Antibody Fv design against a Parcubacteria phosphohexomutase domain protein

A lone phenylalanine sat among the many charged side chains of this site, on the alpha-D-phosphohexomutase alpha/beta/alpha domain-containing protein from the Parcubacteria group. The binder was a 220-residue antibody Fv. All structures were computed, and each change in binding reflects how a structure prediction model rated that variant's interface, not a measurement.

Target sequence: MAEIFRANDIRGLYLSEINKALAFKVGEALANIFADGIVVIAHDARRGAKVLTEALVEGFQRGWKEQRKIHALKIIGLATTPMFYFFVNRFKASGGVMVTASHNPPEYNGFKIVKEGAVVLSPAIIKESIRN

Starting Fv: VH: EVQLQESGPSLVKPSQTLSLTCSVTGDSITDDEWSWIRKFPGNKLEYMGYIEVEGDTKYHPSLKSRISITRDTSKNQYYLQLNSVTTEDTATYYCARSNMKYWGQGTSVTVSS VL: DIVLTQSPATLSVTPGDSVSLSCRASQSVDKFFHWYQQKSHESPRLLIKYIVLQESGIPSRFSGSGSGTDFTLSINSVETEDFGMYFCQQDYVFPYTFGGGTKLEIK

Backbone model:
């Protein structure tokens, strides 16, 4: 658990470390952190990406259910990391999450988190809210 | 839209193997997790297990010695095999996507001599 | 295994009544708790996910509440189409489990 929270992203072995429950908790925690507005969601071509993306979206929805905020998800689907950054800036989004493990072996997955301007957001900020 | 349909025998004799097929349309089975659930007489539901994106499976502990969930990605189908059935395996069997928003229609299976 | 205990087993009501269905978990399931409806000769239908989130297309008269181990499904002004079985379900800890069901029937 602790080693999946890296300096610039969350990543680890799919299922044993990176799973639906974690994806949900990431979304729920970020719903409390991102400012009002648009949140961009994307994923790469890794297996498990759709499962994790669905859970992540549900986490955002759950976190926002208890808030009086103006929110929208822009779920752009399959994208490269540069495309994800582009859309965060194009939509002037308050944040974004890319379901990816970039260059890691195929059995890995993870989450790259950005705030406004596609500026990397350290996952340390949500680490405590994800712990049970 | 994702649609699932179960197919297989409605009657199986004790000690035989129950084999069911779930045919999936509207999405590729390689991109998601797929489950088998059954409903016994008396309305008790049991989550039997699932096959995940990488092809690995997870099974209810009480079924682990008898159950097999497999898939054929070229046919977009996944399968339930339950060995050594008894009358206690009489149930309606459902296939479902792992988030359980999409379910098949269910297929009634009776285990009887 | 996490045991989900639903009560009552049967609830007889007149259309227009408001009702609550209870589900108790033997240990915490966090927010990984869901409600399903199953009418005669139909597949289960997801109503409420993650305790409080209505699934798309579900009428607003259905709502969920609770936390941890004690959960409630509320139906405000029951309609004739609402009669059937209701199941709670957890997917926090494998094996995932369902409650025993509550039958909602016409009085």
């Amino acid at each position: 658990m602790a080693e999946i929270f890296r300096a610039n992203d969350i990543r680890g072995l799919y299922l044993s470390e990176i799973n639906k429950a974690l994806a949900f908790k990431v979304g729920e925690a970020l719903a409390n952190i991102f400012a009002d507005g648009i949140v961009v969601i994307a994923h790469d071509a890794r297996r498990g990406a759709k499962v994790l993306t669905e859970a992540l979206v549900e986490g955002f929805q759950r976190g926002w259910k208890e808030q009086r905020k103006i929110h929208a998800l822009k779920i752009i689907g399959l994208a490269t990391t540069p495309m994800f950054y582009f859309f965060v800036n194009r939509f002037k989004a308050s944040g974004g999450v890319m379901v990816t493990a970039s260059h890691n072996p195929p059995e890995y997955n993870g989450f790259k988190i950005v705030k406004e301007g596609a500026v990397v957001l350290s996952p340390a900020i949500i680490k405590e809210s994800i712990r049970n | 839209e994702v649609q699932l349909q179960e197919s297989g025998p409605s009657l199986v004799k004790p000690s035989q193997t129950l084999s069911l097929t779930c045919s999936v349309t509207g999405d590729s089975i390689t991109d998601d997790e797929w489950s088998w659930i059954r409903k016994f007489p008396g309305n008790k539901l049991e989550y039997m297990g699932y096959i995940e994106v990488e092809g690995d499976t997870k099974y209810h502990p009480s079924l682990k010695s008898r159950i097999s969930i497999t898939r054929d990605t070229s046919k977009n189908q996944y399968y339930l095999q339950l060995n050594s059935v008894t009358t206690e395996d009489t149930a309606t069997y459902y296939c479902a996507r792992s988030n359980m928003k999409y379910w098949g229609q269910g297929t009634s299976v009776t285990v009887s001599s | 295994d996490i045991v989900l205990t639903q009560s009552p087993a049967t609830l007889s009501v007149t259309p227009g009544d408001s009702v609550s269905l209870s589900c108790r978990a033997s240990q915490s399931v966090d927010k990984f708790f869901h409600w399903y409806q199953q009418k005669s000769h139909e597949s289960p239908r997801l109503l409420i996910k993650y305790i409080v989130l209505q699934e798309s297309g579900i009428p607003s008269r259905f709502s969920g509440s609770g936390s941890g181990t004690d959960f409630t499904l509320s139906i405000n002004s029951v309609e004739t189409e609402d009669f059937g079985m209701y199941f709670c379900q957890q997917d926090y800890v494998f094996p995932y489990t369902f409650g025993g069901g509550t039958k909602l029937e016409i009085k």

Residues are numbered sequentially along each chain, not by an antibody scheme, and binder residues are marked VH or VL. The target's Phe24 lay on a helical surface along with Lys20, Glu28, Lys50, Val51, Glu54, Glu58, Gln61, Arg62, Lys65 and Glu66, while its loops supplied Tyr14, Leu15, Arg47 and Gly48. In the starting model, VH faced the loops and the residues around Lys50, and VL covered Phe24 and the stretch from Glu58 to Lys65. Each mutant was made from, and compared with, the current lead, which at first was the starting Fv.

Mutant 1. Changing VH valine 53 to asparagine, in CDR-H2, gave a poorer predicted binder. The valine had rested against target Arg47 and Gly48, whereas the mutant could not be placed on the target with confidence. Glycine leaves the backbone exposed for a small nonpolar group to lie against, and a polar amide may have been ill suited to that role. The valine was kept.

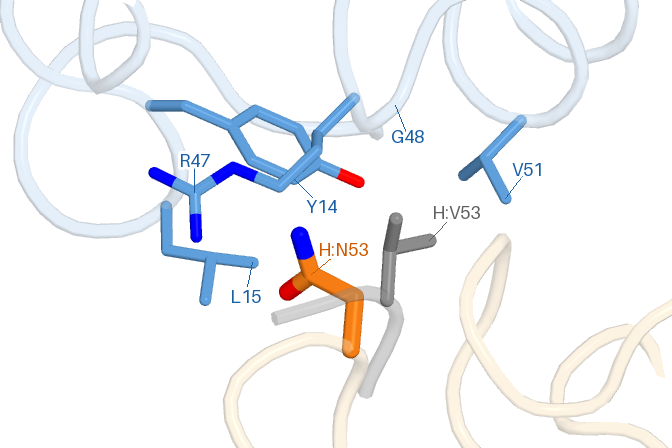
VH valine 53 to asparagine near target Arg47 and Gly48, with the old side chain gray, the new one orange and target residues blue, as in all close-ups. The close-ups each come from a single predicted structure, whose polar contacts are dashed; the discussion ignores those that don't recur across predictions.

Mutant 2. With VL valine 52 changed to isoleucine, in CDR-L2, the Fv scored above the current lead. Valine had touched target Arg62 and Lys65, and isoleucine held only Arg62, so the contacts did not account for the gain. One possibility is that the extra carbon fitted better along the nonpolar stem of the arginine. This mutant became the current lead.

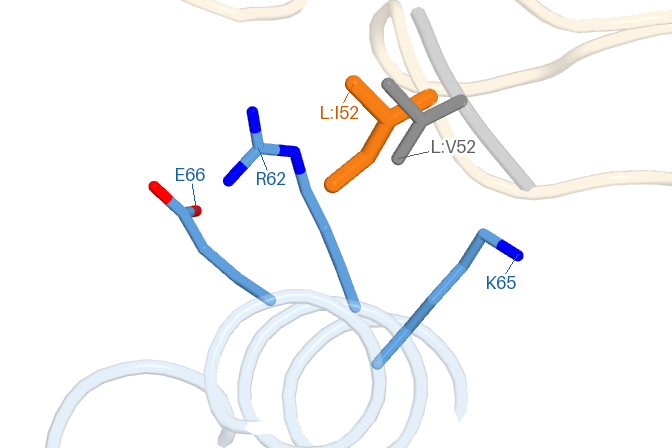
VL valine 52 to isoleucine, with target Arg62, Lys65 and Glu66.

Mutant 3. VH arginine 97 to lysine, in CDR-H3, was combined with VL leucine 53 to methionine, in CDR-L2, and the predicted effect was negative. The arginine had formed a salt bridge with target Glu54, despite lying near the positive charge of target Lys50. Lysine, which is shorter and lacks arginine's broad hydrogen-bonding head, found no lasting partner. Methionine retained the leucine's contacts with target Gln61 and Arg62 but not with Lys65, and VL Lys49 stopped packing against target Glu58. The missing salt bridge was a plausible cause, but the two mutations could not be separated, and neither was kept.

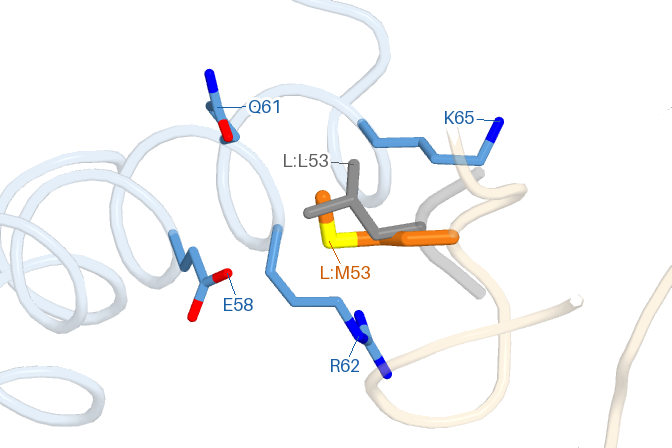
VL leucine 53 to methionine, with target Glu58, Gln61, Arg62 and Lys65.

Mutant 4. VL leucine 53 to proline was expected to reduce affinity sharply. Where leucine had lain across target Gln61, Arg62 and Lys65, proline left the model without a reliable binding arrangement. Its ring restricts the backbone and offers little reach, so it may have both distorted CDR-L2 and removed useful packing. The current lead stood.

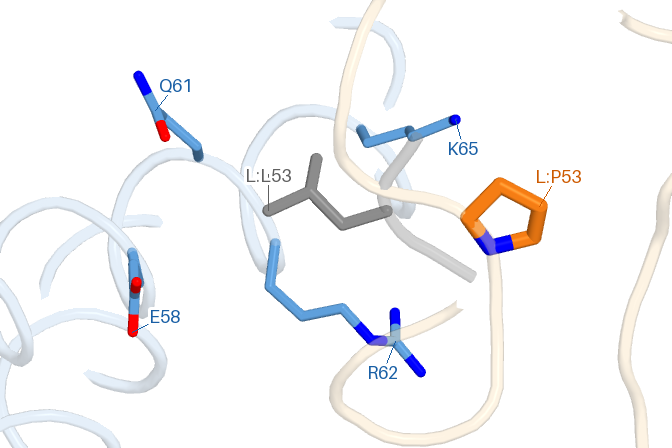
VL leucine 53 to proline, with target Glu58, Gln61, Arg62 and Lys65.

Mutant 5. Pairing VH aspartate 32 to phenylalanine, in CDR-H1, with VL phenylalanine 32 to serine, in CDR-L1, produced a far better predicted binder. The aspartate had made a salt bridge with target Lys50 but also sat close to the like charge of target Glu54. The new ring packed against target Lys50 and Val51, and the pairing with Lys50 passed to VH Asp31 as VH Asp27 lost it. VH Glu33 gained packing on target Lys20, and VH Val53 on target Tyr14. In VL, the old phenylalanine had covered target Ala21, Phe24 and Lys25, whereas serine made no persistent contact. Replacing a repelled charge with nonpolar packing could explain the gain, although the share of each mutation was unknown. Both were carried into the current lead.

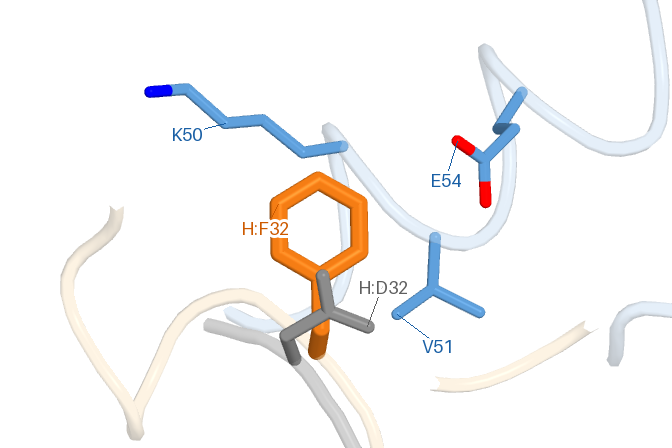
VH aspartate 32 to phenylalanine, with target Lys50, Val51 and Glu54.

Mutant 6. The mutation of VL leucine 53 to phenylalanine scored far below the current lead. By this stage the leucine packed only against target Gln61, yet exchanging it left no trustworthy model of the complex. A broad, rigid ring may not have fitted a space that suited a smaller aliphatic group. Leucine stayed.

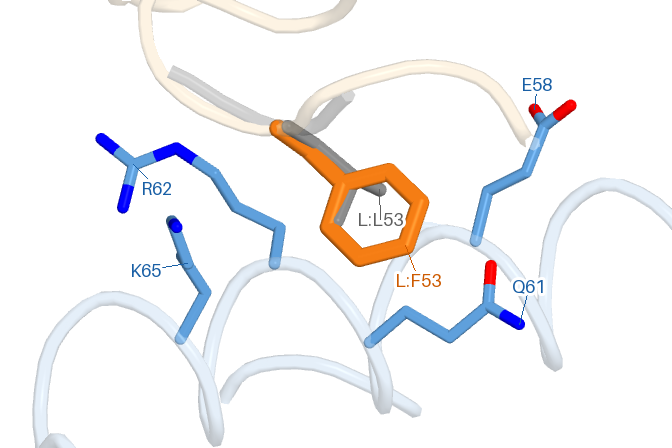
VL leucine 53 to phenylalanine, with target Glu58, Gln61, Arg62 and Lys65.

Mutant 7. For VL lysine 49 to arginine, a framework mutation, the predicted effect was negative. Both side chains packed against target Glu58 and formed a salt bridge with it, so the differences lay elsewhere. VH Asn99 lost its hydrogen bond to target Glu58 while gaining packing on target Glu54. VH Glu33 also lost packing on target Lys20, as did VH Val53 on target Tyr14. The bulkier arginine may have shifted the Fv while preserving its own charge pair. It was not adopted.

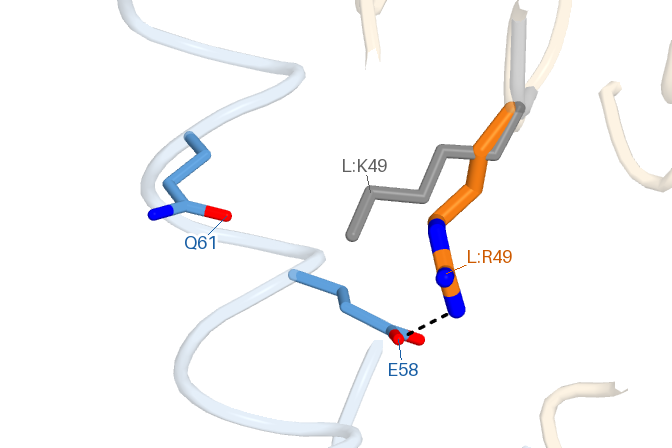
VL lysine 49 to arginine, with target Glu58 and Gln61.

Mutant 8. A poorer predicted binder resulted from VH glutamate 52 to phenylalanine, in CDR-H2. The ring touched target Leu15, just as the glutamate had, but the neighbors lost packing: VH Glu33 on target Lys20, VH Val53 on target Gly48 and VH Glu54 on target Tyr14. Although leucine is a natural partner for an aromatic group, the added bulk seemed to push the surrounding residues away. The glutamate was retained.

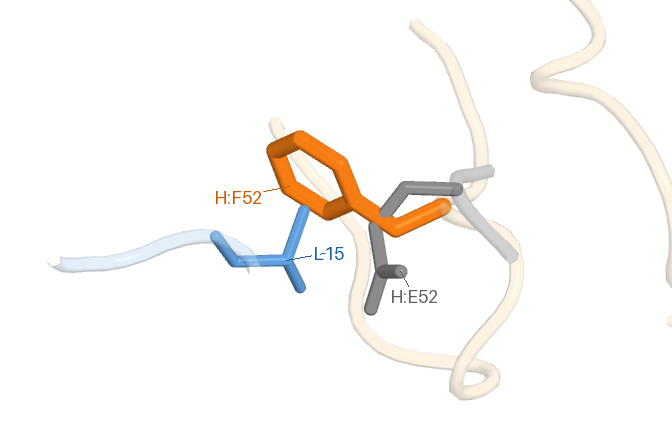
VH glutamate 52 to phenylalanine, with target Leu15.

Mutant 9. Changing VH phenylalanine 32 to glutamate was expected to reduce affinity greatly. The packing on target Lys50 and Val51 disappeared, and an acid again lay close to target Glu54. VH Asn99 lost its hydrogen bond to target Glu58, VL Tyr50 its packing on target Arg62, and VL Ile52 its contact with target Glu66. This single mutation supported the inference that the position wanted a nonpolar group rather than a negative charge, though it left the value of VL Ser32 open. The current lead was unchanged.

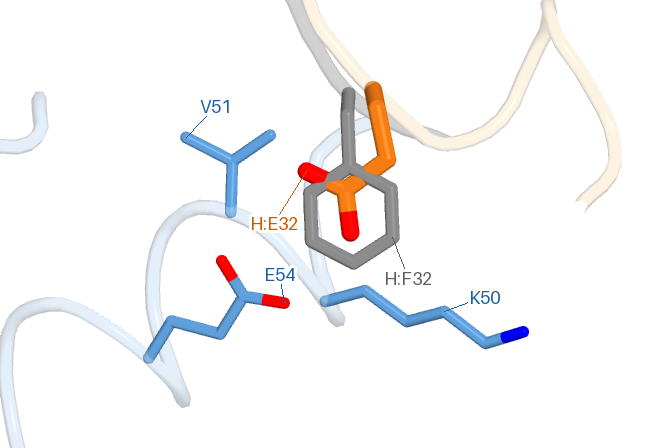
VH phenylalanine 32 to glutamate, with target Lys50, Val51 and Glu54.

Mutant 10. VH glutamate 33 to leucine, in CDR-H1, together with VH asparagine 99 to glutamine, in CDR-H3, scored well below the current lead, by a large margin. The glutamate had packed against target Lys20 and paired with its charge, and the asparagine had hydrogen-bonded to target Glu54 and Glu58. The mutant's placement was too uncertain for new contacts to be read. Leucine cannot form a salt bridge, and glutamine carries its amide one carbon farther out, so either could have been responsible. Both were dropped.

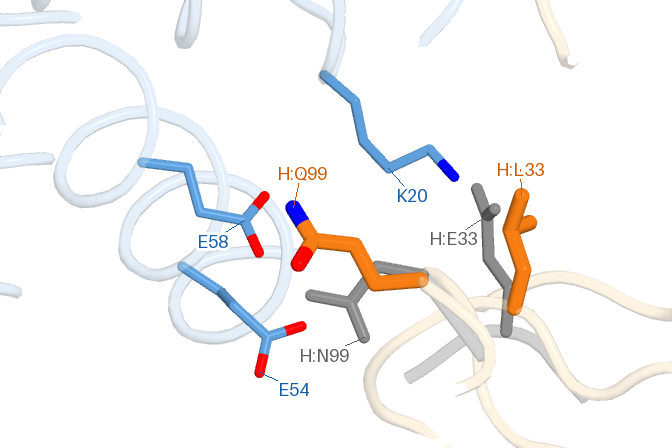
VH glutamate 33 to leucine and VH asparagine 99 to glutamine, laid onto the earlier design's pose, with target Lys20, Glu54 and Glu58.

Mutant 11. Within CDR-H3, VH arginine 97 to glycine and VH asparagine 99 to valine had a strongly negative predicted effect. Glycine gave up the salt bridge with target Glu54, and valine only grazed target Glu54 and Glu58, to which the asparagine had donated hydrogen bonds. VH Ser98 picked up a hydrogen bond to target Glu54, while VL Tyr50 lost packing on target Arg62. The serine apparently could not make up for stripping polar partners from these acids, though the cost of each mutation was not resolved. Neither was carried forward.

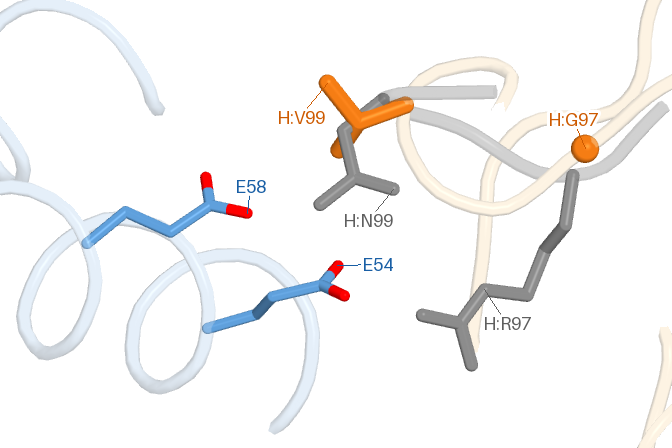
VH arginine 97 to glycine and VH asparagine 99 to valine, with target Glu54 and Glu58.

Mutant 12. VL leucine 53 to threonine made the Fv a poorer predicted binder. Leucine's packing on target Gln61 gave way to marginal contact with target Gln61, Arg62 and Lys65, although VH Asn99 gained packing on target Glu54. Threonine was probably too short and polar to fill the space. Given the earlier phenylalanine result, the position appeared to need a particular size and shape, and leucine was kept.

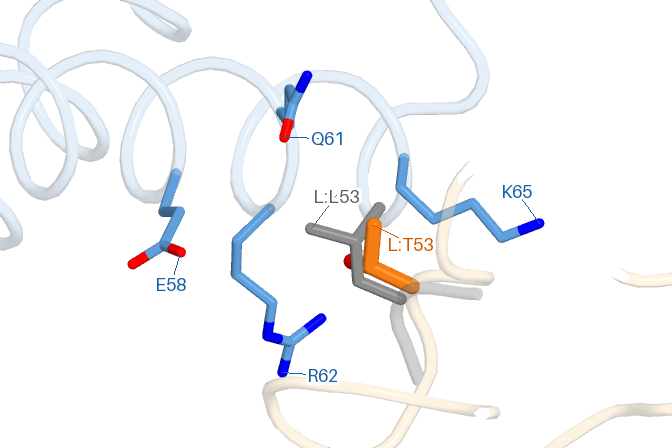
VL leucine 53 to threonine, with target Glu58, Gln61, Arg62 and Lys65.

Mutant 13. Replacing VH valine 53 with leucine was expected to reduce affinity. Valine had contacted target Tyr14, Arg47 and Gly48, but leucine reached only Tyr14. VH Glu33 lost packing on target Lys20, VH Glu52 on target Leu15, and VH Glu54 on target Tyr14. Since asparagine had also fared worse here, the pocket seemed to favor valine's compact, beta-branched shape, and being hydrophobic was not enough. The current lead held.

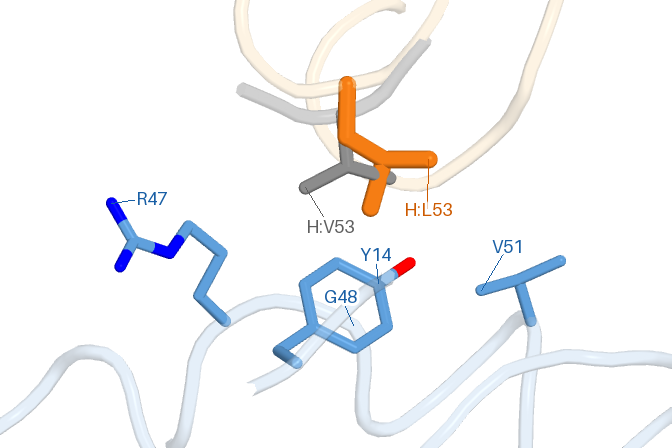
VH valine 53 to leucine, with target Tyr14, Arg47, Gly48 and Val51.

Mutant 14. VH glutamate 54 to leucine, in CDR-H2, was expected to enhance affinity. Leucine preserved the packing on target Tyr14, Leu15 and Arg47 while giving up the salt bridge with Arg47, and VH Asn99 gained packing on the target's Glu54. An aromatic ring, a leucine and an arginine stem make a largely nonpolar surface, where the cost of shielding a carboxylate from water may have outweighed its charge pairing. This mutant became the current lead.

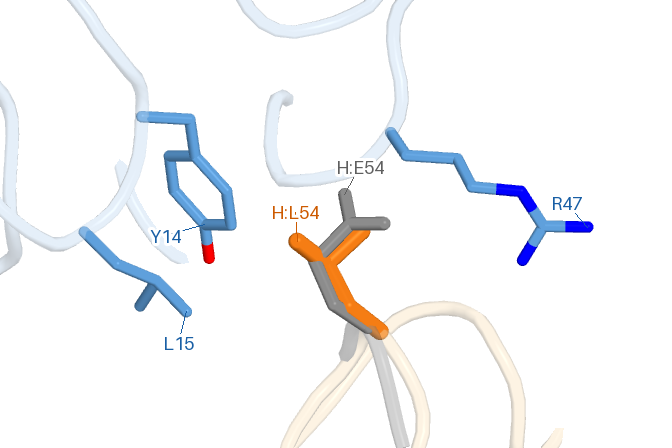
VH glutamate 54 to leucine, with target Tyr14, Leu15 and Arg47.

Mutant 15. The predicted effect of VL leucine 53 to aspartate was negative and large. Leucine had packed against target Gln61 and Arg62; aspartate kept the Arg62 contact and formed salt bridges with target Arg62 and Lys65. New bonds also linked VH Glu33 to target Tyr14, VH Ser98 to target Lys20, and VL Asp30 to target Lys25. However, VH Leu54 came away from target Tyr14 and Leu15, and VH Asn99 lost packing on target Glu54. The Fv seemed to have shifted, trading close packing for polar contacts that were worth less. The mutation was not kept.

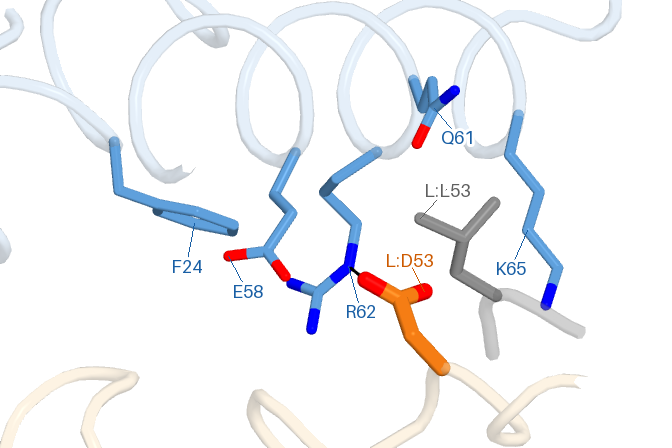
VL leucine 53 to aspartate, with target Phe24, Glu58, Gln61, Arg62 and Lys65.

Mutant 14 was the best design overall, and it was a far better predicted binder than the starting Fv, with a confidently modelled interface. It carried VH aspartate 32 to phenylalanine, VH glutamate 54 to leucine, VL phenylalanine 32 to serine and VL valine 52 to isoleucine.

Final Fv: VH: EVQLQESGPSLVKPSQTLSLTCSVTGDSITDFEWSWIRKFPGNKLEYMGYIEVLGDTKYHPSLKSRISITRDTSKNQYYLQLNSVTTEDTATYYCARSNMKYWGQGTSVTVSS VL: DIVLTQSPATLSVTPGDSVSLSCRASQSVDKSFHWYQQKSHESPRLLIKYIILQESGIPSRFSGSGSGTDFTLSINSVETEDFGMYFCQQDYVFPYTFGGGTKLEIK

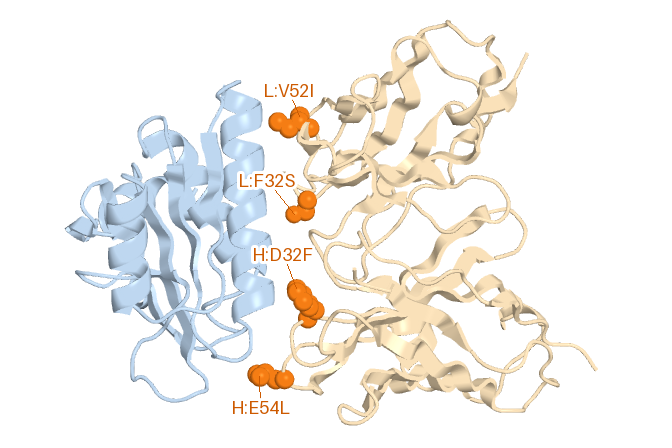
The whole final complex, with the target pale blue, the binder pale orange and the side chains that differ from the start as orange spheres.

For this target, the predictions favored well-fitted nonpolar side chains at several positions. These were phenylalanine at VH 32 against target Lys50 and Val51, valine at VH 53 against target Arg47 and Gly48, and leucine at VH 54 against target Tyr14, Leu15 and Arg47. Along the helix from target Gln61 to Glu66, they favored isoleucine at VL 52 and leucine at VL 53.

They also favored keeping polar partners for the target's charges: VL Lys49 for Glu58 and, on the evidence of double mutants only, VH Arg97 and VH Asn99 for Glu54 and VH Glu33 for Lys20. VH Asp31 paired with target Lys50, VL Lys31 paired with target Glu28, and VL Tyr50 packed on target Phe24 while hydrogen-bonding to Glu58 and the Arg62 backbone, but these positions were never varied.

The predictions disfavored an acid at VH 32, extra bulk at VH 52, VH 53 or VL 49, an amide at VH 53, and every replacement tried for VL Leu53. Although the site was rich in charges, the models did not reward new salt bridges that came at the expense of close packing.